# Editing a nanobody against an archaeal HNH endonuclease

The starting design is a 121-residue nanobody that sits against a largely helical face of an archaeal HNH endonuclease, with CDR3 making most of the contact. All structures here are predictions, and the changes in binding come from a computational model's assessment of them, not from experiment.

Target sequence, possibly a single domain: MHKYKVPRQEEKCVICDRLRESESLYCKYHRLAYERLKSGYNEWRKRKKNITWSKYLDVVYNNKYTGKWIKEVIEGIRRGKHEGKT

Starting nanobody: EVQLVESGGGLVQPGGSLRLSCAASGRTFSRYDMGWFRQAPGKGRELVASIDSTGGFPYYPDSVEGRFTISRDNAKRMVYLQMNSLRAEDTAVYYCAAGLELFYEEYAKYWGQGTQVTVSS

In silico complex, binder last:
Amino acid sequence: MHKYKVPRQEEKCVICDRLRESESLYCKYHRLAYERLKSGYNEWRKRKKNITWSKYLDVVYNNKYTGKWIKEVIEGIRRGKHEGKT
Amino acid sequence: EVQLVESGGGLVQPGGSLRLSCAASGRTFSRYDMGWFRQAPGKGRELVASIDSTGGFPYYPDSVEGRFTISRDNAKRMVYLQMNSLRAEDTAVYYCAAGLELFYEEYAKYWGQGTQVTVSS
């Protein structure tokens, strides 16, 4: 007999109500967005050696062409966390 | 399931360097992101450096970018933090951590016991 489990809060994506992907705190869609965000940062660093992670996230978040999933990942990473400058 | 042991802390002058090491044991080390967190007296524990499970994506907060370098050797189950141009504000207990999408201390699943780094003239 196959039983269906109702997802608990700890089994959900840290950003949304979808189930976490295996080996991740994100669902499938936010995991893919996060991987693209990381890859983009590494490409930027090749050309702009002094760009920081925080600055990169600001630039990407404020770009009008940045997709919904990536913006949601950035919102989750930042949590409104701004301790003055950094 | 994963045990983490830090070493390499100590007393160093401003502008000096230290290299921290983290030895991991357990079956699942290669599946985790690894990171270094630090906690100064009266402050919360903050991310200093993180590196993904492959070792290909290191990332740092602005406060240490350009000064600290994280690396991992999955064959030896080691994580390293090279700290250069140390400042008094880097004084803290440094913790090795393992987790997934490791940006915050609540995302860490396993912690080491910590190693003290003191930067003082």

Numbering runs sequentially along each chain and follows no antibody scheme. In CDR1, the binder's Arg31 pairs with target Glu23. In CDR2, Phe57 lies against target Lys38, Tyr41 and Trp53.

In CDR3, Leu100 rests on target Glu23 and Ser24. Glu101 sits against target Ser24, Tyr26 and Tyr34, hydrogen-bonds to Ser24 and the Leu25 backbone, and forms a salt bridge with the target's own Arg31. Phe103, Tyr104 and Glu106 gather around target Ile77 and Arg79, while Tyr107 covers target Val14 and Leu25 and hydrogen-bonds to Arg79.

Each round edits the best design so far, the incumbent, and is compared with it.

## Round 1: F57N/E101Y

With F57N in CDR2 and E101Y in CDR3, predicted affinity falls sharply. The variant cannot be placed reliably, so only the old contacts offer clues. Asn57 gives up the ring that lies against target Lys38, Tyr41 and Trp53, and Tyr101 replaces a charged, hydrogen-bonding group with a bulky neutral one. Either could be responsible, and neither is kept.

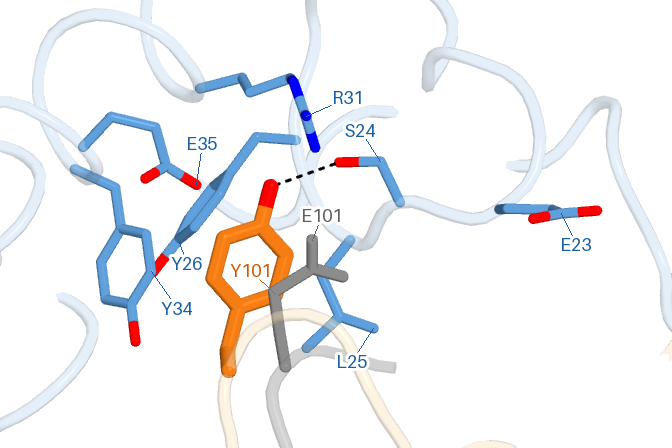
E101Y near target Ser24, Tyr26, Arg31 and Tyr34, with the old side chain gray, the new one orange and target residues blue. In every panel, a dashed line is a polar contact in that particular model; the discussion ignores those that don't recur across predictions.

## Round 2: P58M

The CDR2 edit P58M is predicted to bind better and becomes the incumbent. Pro58 has no consistent target contact, and Met58 only grazes target Tyr41. The nanobody shifts, however: its Gly56 backbone now hydrogen-bonds to target Asn42, and its Arg31 settles against target Glu23. The benefit may be indirect, with the loss of proline letting the loop adjust.

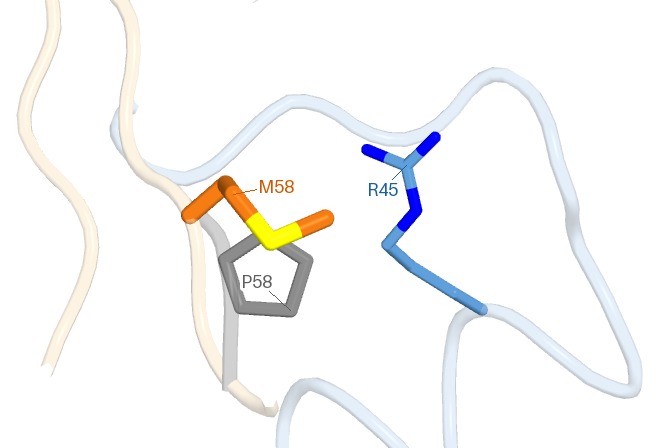
P58M, shown with target Arg45.

## Round 3: D52N

Predicted affinity is lower with D52N, in CDR2, so Asp52 stays. The aspartate forms a salt bridge with target Lys38, whereas asparagine makes only glancing contact. Since the two side chains are nearly the same size, the charge is probably what matters.

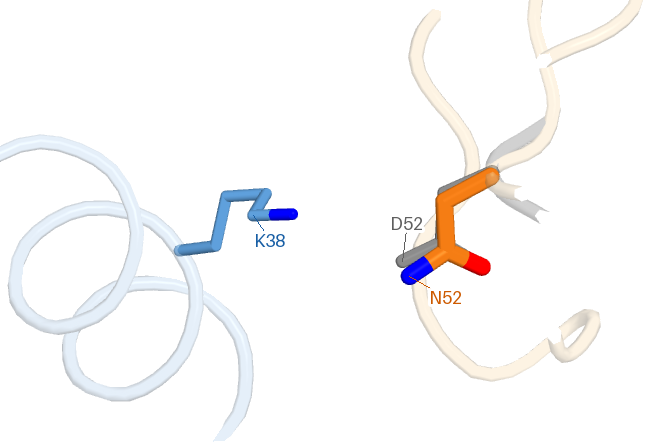
D52N beside target Lys38.

## Round 4: G56N/E101V

The G56N/E101V variant is predicted to bind much worse and is discarded. No dependable binding arrangement emerges. In the incumbent, the Gly56 backbone bonds to target Asn42, and Glu101 engages target Ser24, Leu25, Tyr26 and Tyr34. Valine lacks glutamate's reach and polarity, a plausible cause, though Asn56 may contribute too.

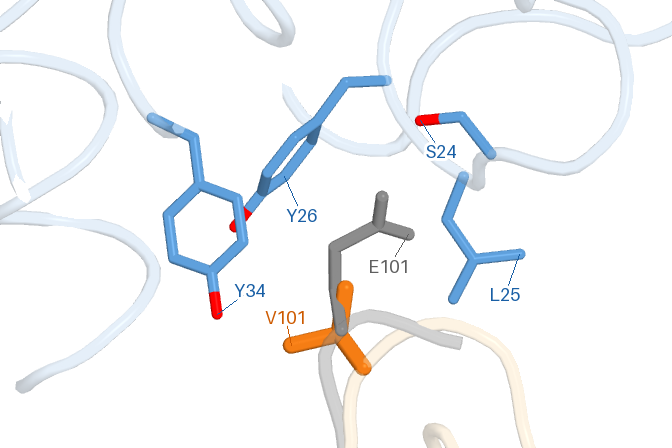
E101V laid onto the earlier design's pose, with target Ser24, Leu25, Tyr26 and Tyr34.

## Round 5: Y107F

Y107F removes a hydroxyl from CDR3, and predicted affinity falls. Both rings lie on target Val14 and Leu25, so the contacts do not explain the loss. The starting design's hydrogen bond to target Arg79 is tempting to invoke, but it is not a steady feature of this incumbent. Tyr107 is retained.

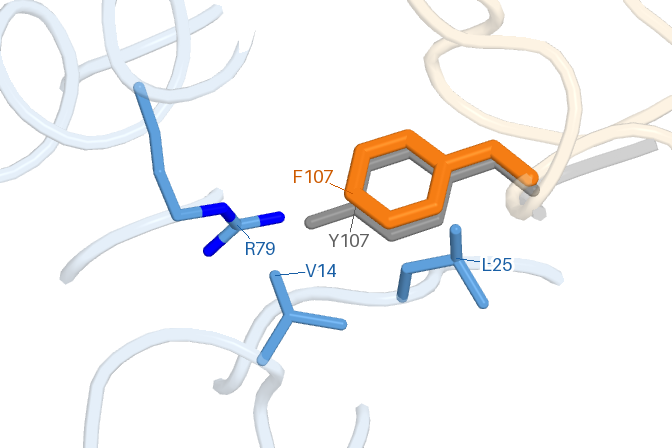
Y107F with target Val14, Leu25 and Arg79.

## Round 6: F57I

With F57I alone, predicted affinity is far lower, and the edit is dropped. The model finds no convincing placement for the variant. Isoleucine is hydrophobic, but its short, branched shape probably cannot replace a flat ring against target Tyr41, Trp53 and Lys38.

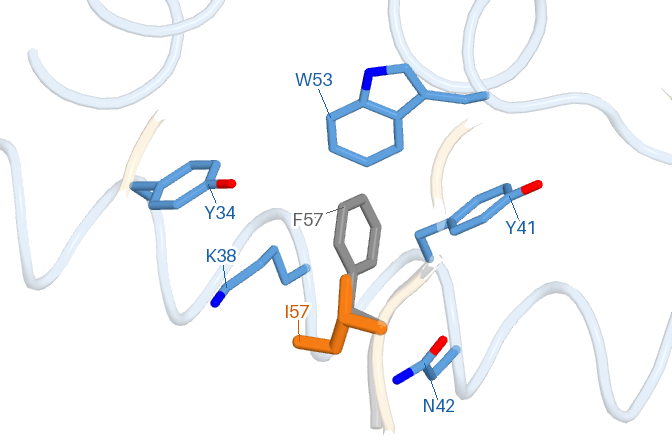
F57I laid onto the earlier design's pose, among target Tyr34, Lys38, Tyr41, Asn42 and Trp53.

## Round 7: Y104N/K109W

Predicted affinity falls steeply for the CDR3 pair Y104N/K109W, which is set aside. Tyr104 lies along target Gly76, Ile77, Arg79 and Gly80 and hydrogen-bonds to their backbone, while Lys109 has no regular partner. The variant's position is too uncertain to read. Losing the ring seems the simpler explanation, but a bulky Trp109 could also disturb the loop.

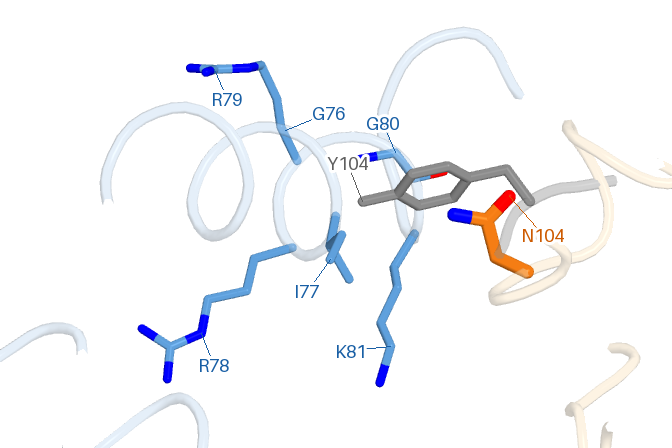
Y104N beside the target stretch from Gly76 to Lys81.

## Round 8: G56D/Y104F

G56D/Y104F leaves predicted affinity about the same, and the incumbent stands. Asp56 preserves the backbone hydrogen bond to target Asn42. Phe104 loses the tyrosine's bonds to the target backbone and touches only Ile77. Those bonds may therefore be dispensable, unless Asp56 is making up for them.

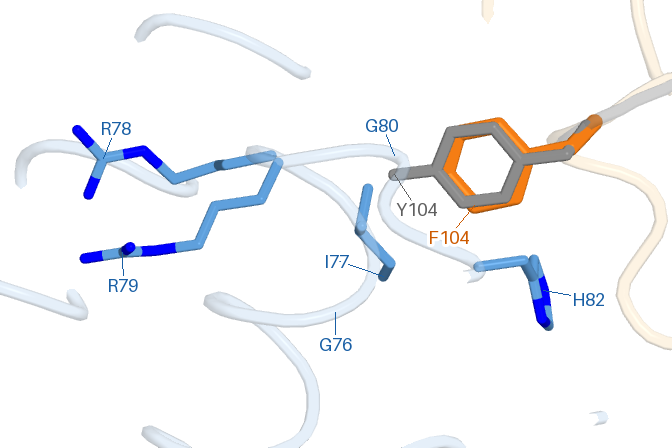
Y104F with target Gly76 through Gly80 and His82.

## Round 9: E106K

E106K reverses a charge in CDR3, and predicted affinity rises, making this the incumbent. Glu106 pairs with target Arg79, whereas Lys106 pairs with target Glu83, and the nanobody moves. Its Tyr104 leaves target Ile77 for Val14 and Leu25, and its Glu101 trades packing against target Ser24 for Leu25. As one salt bridge replaces another, the gain may owe as much to the new seating as to the ion pair.

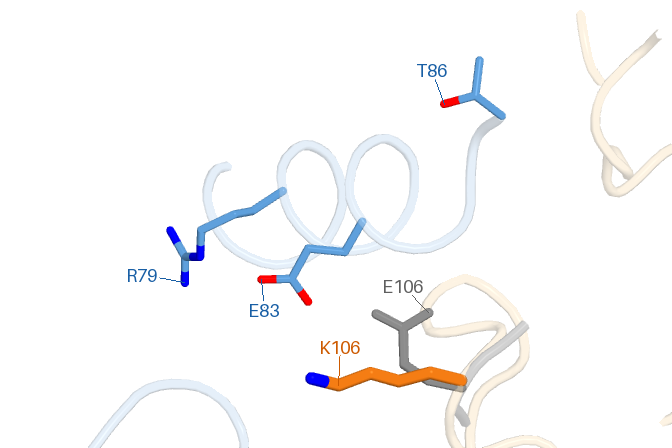
E106K with target Arg79, Glu83 and Thr86.

## Round 10: R31F/Y59D

Combining R31F in CDR1 with Y59D in CDR2 gives a much lower predicted affinity, and neither carries forward. Phe31 loses the arginine's hold on target Glu23. Asp59 still meets target Trp53, but offers a carboxylate in place of a ring. The framework suffers too: Asp62 parts from target Thr52, and Glu65 loses its salt bridge to target Arg45. Binder Glu101 regains target Ser24, evidently without compensating. The cost cannot be divided between the edits.

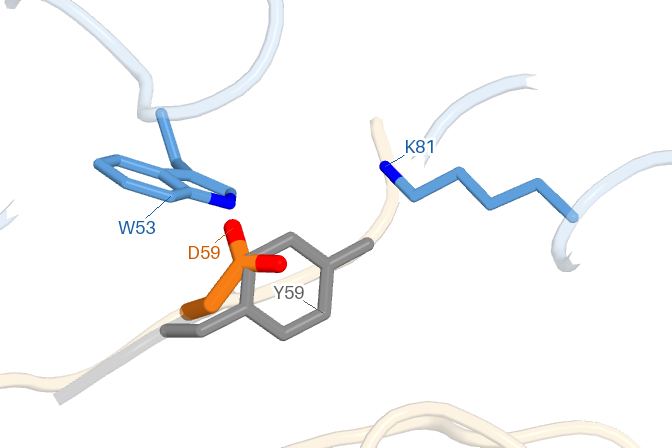
Y59D with target Trp53 and Lys81.

## Round 11: F57A

The F57A variant is predicted to bind far worse, so Phe57 remains. No trustworthy pose is found. A methyl group would leave the space against target Lys38, Tyr41 and Trp53 largely empty, and together with the isoleucine result this suggests that the site needs an aromatic ring.

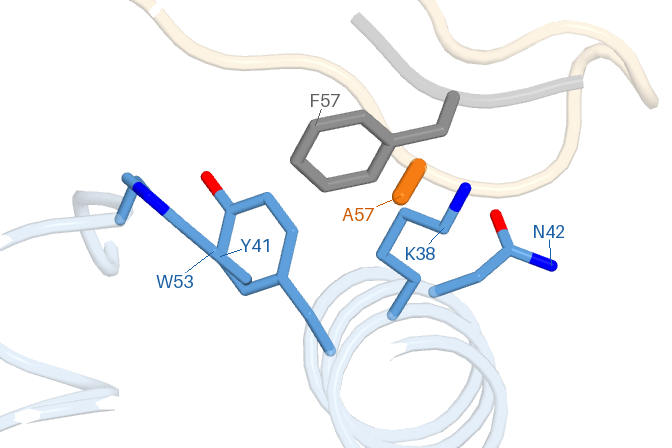
F57A among target Lys38, Tyr41, Asn42 and Trp53.

## Round 12: Y107D

Predicted affinity falls with Y107D, and the edit is not adopted. Tyr107 covers target Val14 and Leu25, but aspartate finds no lasting contact. The pose changes, with binder Tyr104 leaving that same patch for target Lys81 and binder Phe103 losing target Trp53. A small charged group is presumably a poor partner for valine and leucine.

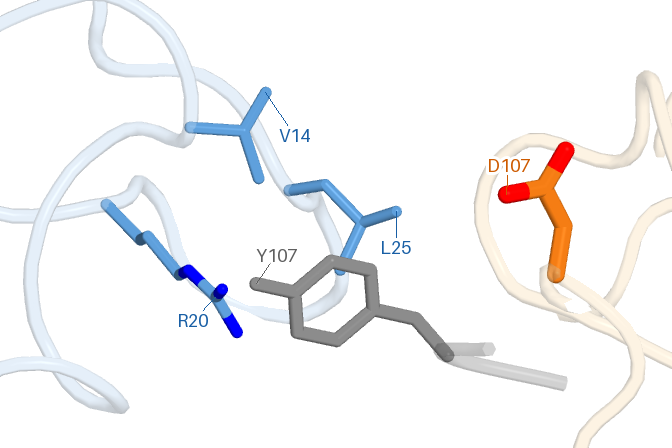
Y107D with target Val14, Arg20 and Leu25.

## Round 13: D33G/E105P

With D33G in CDR1 and E105P in CDR3, predicted affinity is higher, and both join the incumbent. Neither acidic residue has a stable target contact, nor does Gly33. Pro105 just brushes target Gly80 and Gly84, and binder Tyr104 recovers its packing against target Ile77. Proline may steady the loop, or shedding negative charge may help, but the contacts say little and neither edit is tested alone.

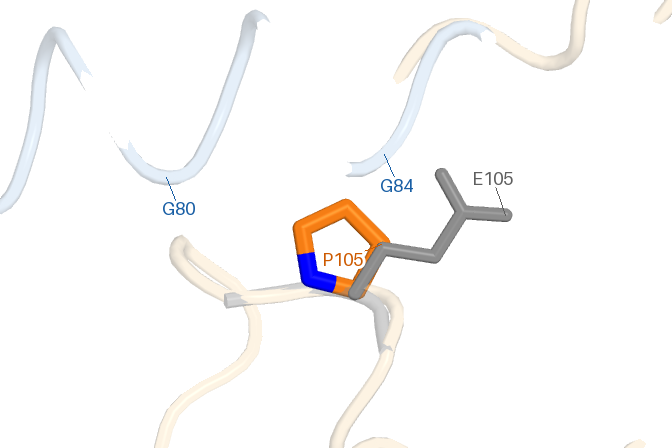
E105P near target Gly80 and Gly84.

## Round 14: G56R/Y59E

The CDR2 pair G56R/Y59E is predicted to bind much worse and is rejected. Arg56 only skims target Asn42, and the backbone hydrogen bond is gone. Glu59 stays against target Trp53 and turns the tyrosine's hydrogen bond with target Lys81 into a salt bridge. Any benefit from that pairing seems outweighed, perhaps by the lost bond or the missing ring.

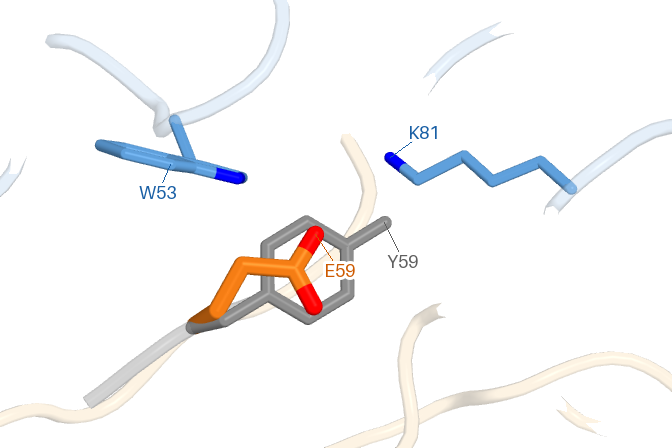
Y59E with target Trp53 and Lys81.

## Round 15: F103N

Predicted affinity is essentially unchanged by F103N, in CDR3, and the incumbent keeps Phe103. The ring nestles among target Tyr34, Trp53, Ile77 and Lys81. Asparagine still touches Ile77 and hydrogen-bonds to Tyr34 and Trp53. Both of these aromatic residues carry polar groups, so hydrogen bonding can apparently substitute for some packing.

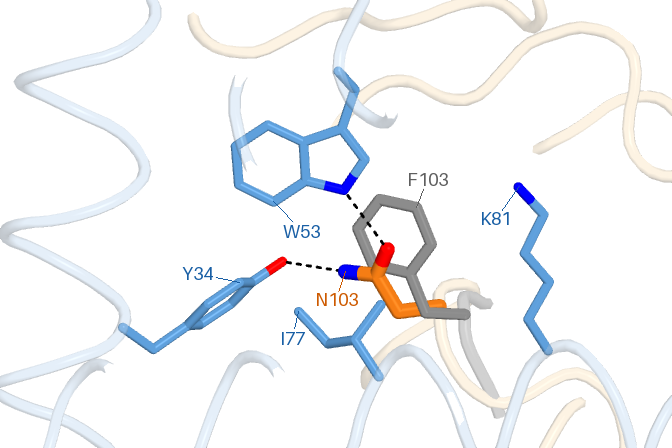
F103N among target Tyr34, Trp53, Ile77 and Lys81.

## Round 16: Y107W

Y107W enlarges the ring, and predicted affinity falls a long way, so tyrosine stays. Trp107 keeps target Leu25 but loses Val14. The nanobody is displaced, its Tyr104 coming off both residues and its Glu65 losing the salt bridge to target Arg45. The indole may be too large to fit without unseating other parts of the interface.

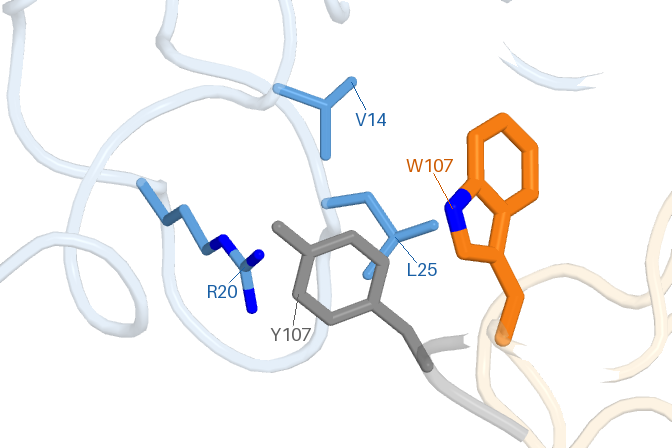
Y107W with target Val14, Arg20 and Leu25.

## Round 17: F57W

F57W is predicted to bind about as well as the incumbent, and does not replace it. Trp57 keeps the packing against target Lys38, Tyr41 and Trp53 and adds a hydrogen bond to the Lys38 backbone. Meanwhile binder Asp52 loses its salt bridge to that lysine, so gain and loss may cancel. The result fits an aromatic preference here.

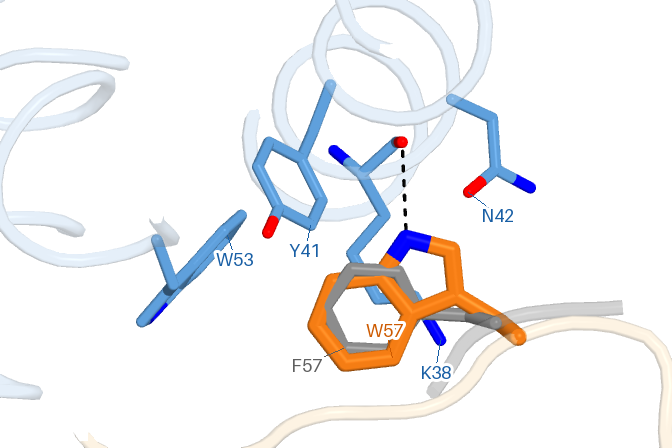
F57W among target Lys38, Tyr41, Asn42 and Trp53.

## Round 18: F103I/K106I

For F103I/K106I, predicted affinity is far lower, and both edits are dropped. The variant has no well-defined position on the target. Ile106 cannot form the salt bridge to target Glu83, and Ile103 offers target Tyr34 and Trp53 neither a ring nor side-chain hydrogen bonds. Either loss, or both, could account for the result.

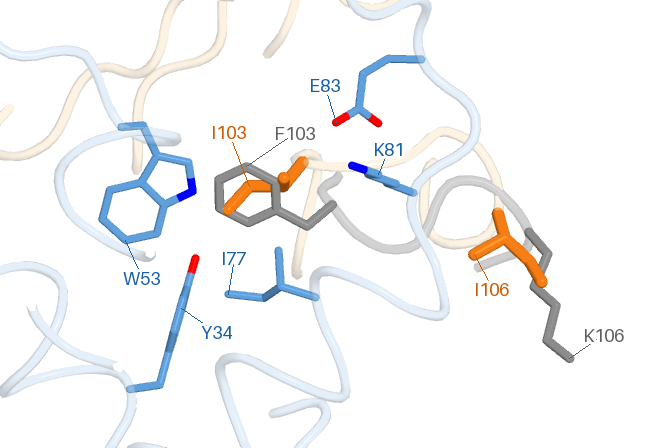
F103I/K106I with target Tyr34, Trp53, Ile77, Lys81 and Glu83.

## Round 19: E101D/K106Y

Predicted affinity falls heavily with E101D/K106Y, leaving the incumbent in place. The shorter Asp101 keeps target Leu25 and the hydrogen bond to target Tyr34, but no longer reaches Tyr26. Tyr106 loses the pairing with target Glu83 and finds no steady replacement. The lost salt bridge is a likely contributor, though its effect is not isolated.

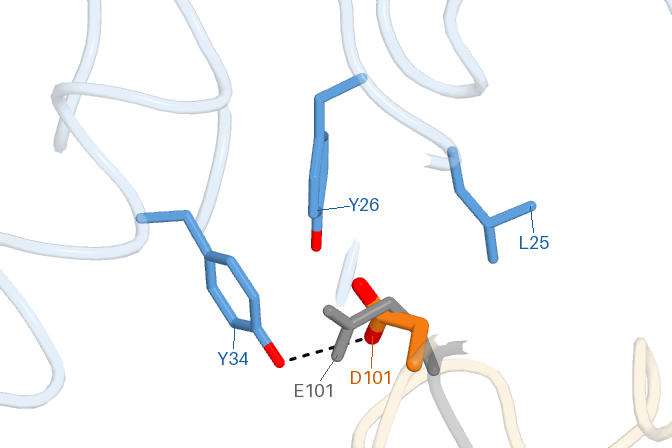
E101D with target Leu25, Tyr26 and Tyr34.

## The resulting design: D33G/P58M/E105P/E106K

The best design is the incumbent from round 13, which carries P58M, E106K and D33G/E105P. It is predicted to bind far better than the starting nanobody, and its interface is modelled with confidence.

Final nanobody: EVQLVESGGGLVQPGGSLRLSCAASGRTFSRYGMGWFRQAPGKGRELVASIDSTGGFMYYPDSVEGRFTISRDNAKRMVYLQMNSLRAEDTAVYYCAAGLELFYPKYAKYWGQGTQVTVSS

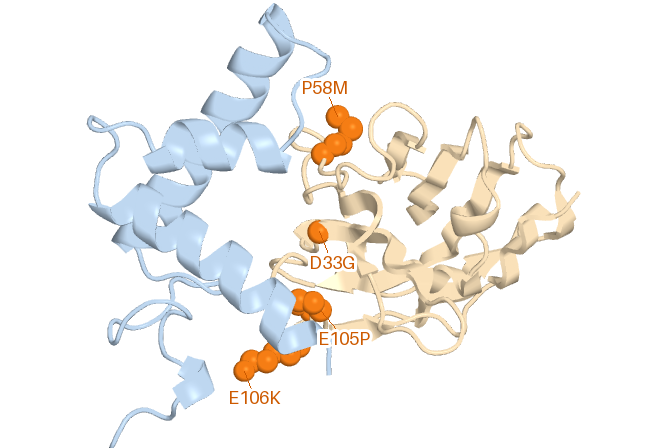
The whole final complex, with the target pale blue, the binder pale orange and side chains that differ from the start as orange spheres.

## What this target wants from a binder

The predictions favor aromatic cover on two target patches. Against target Lys38, Tyr41 and Trp53, binder position 57 works with phenylalanine or tryptophan, while isoleucine and alanine lower predicted affinity severely. Against target Val14 and Leu25, position 107 does best with tyrosine: phenylalanine and aspartate are predicted to bind worse, and tryptophan much worse. Binder Tyr104 shares this second patch and extends to target Ile77. A ring seems useful there too, though the evidence comes from paired edits.

Around these patches, the predictions favor matched charges, most clearly binder Asp52 opposite target Lys38 and binder Lys106 opposite target Glu83. The modelled interface also pairs binder Arg31 with target Glu23, Glu101 with target Tyr26 and Tyr34, Tyr59 with target Trp53, and the Gly56 backbone with target Asn42. These contacts look worth preserving, although none of those positions is edited alone. Position 103 accepts either a phenyl ring or a hydrogen-bonding amide.

Beyond that, the predictions favor Met58 and the Gly33/Pro105 pair, which make little direct contact and may act through loop shape and seating. They argue against stripping the ring from 57, neutralizing 52 or enlarging 107, and suggest caution with any edit that pulls binder Tyr104 off the hydrophobic patch or lifts framework Asp62 and Glu65 from target Thr52 and Arg45.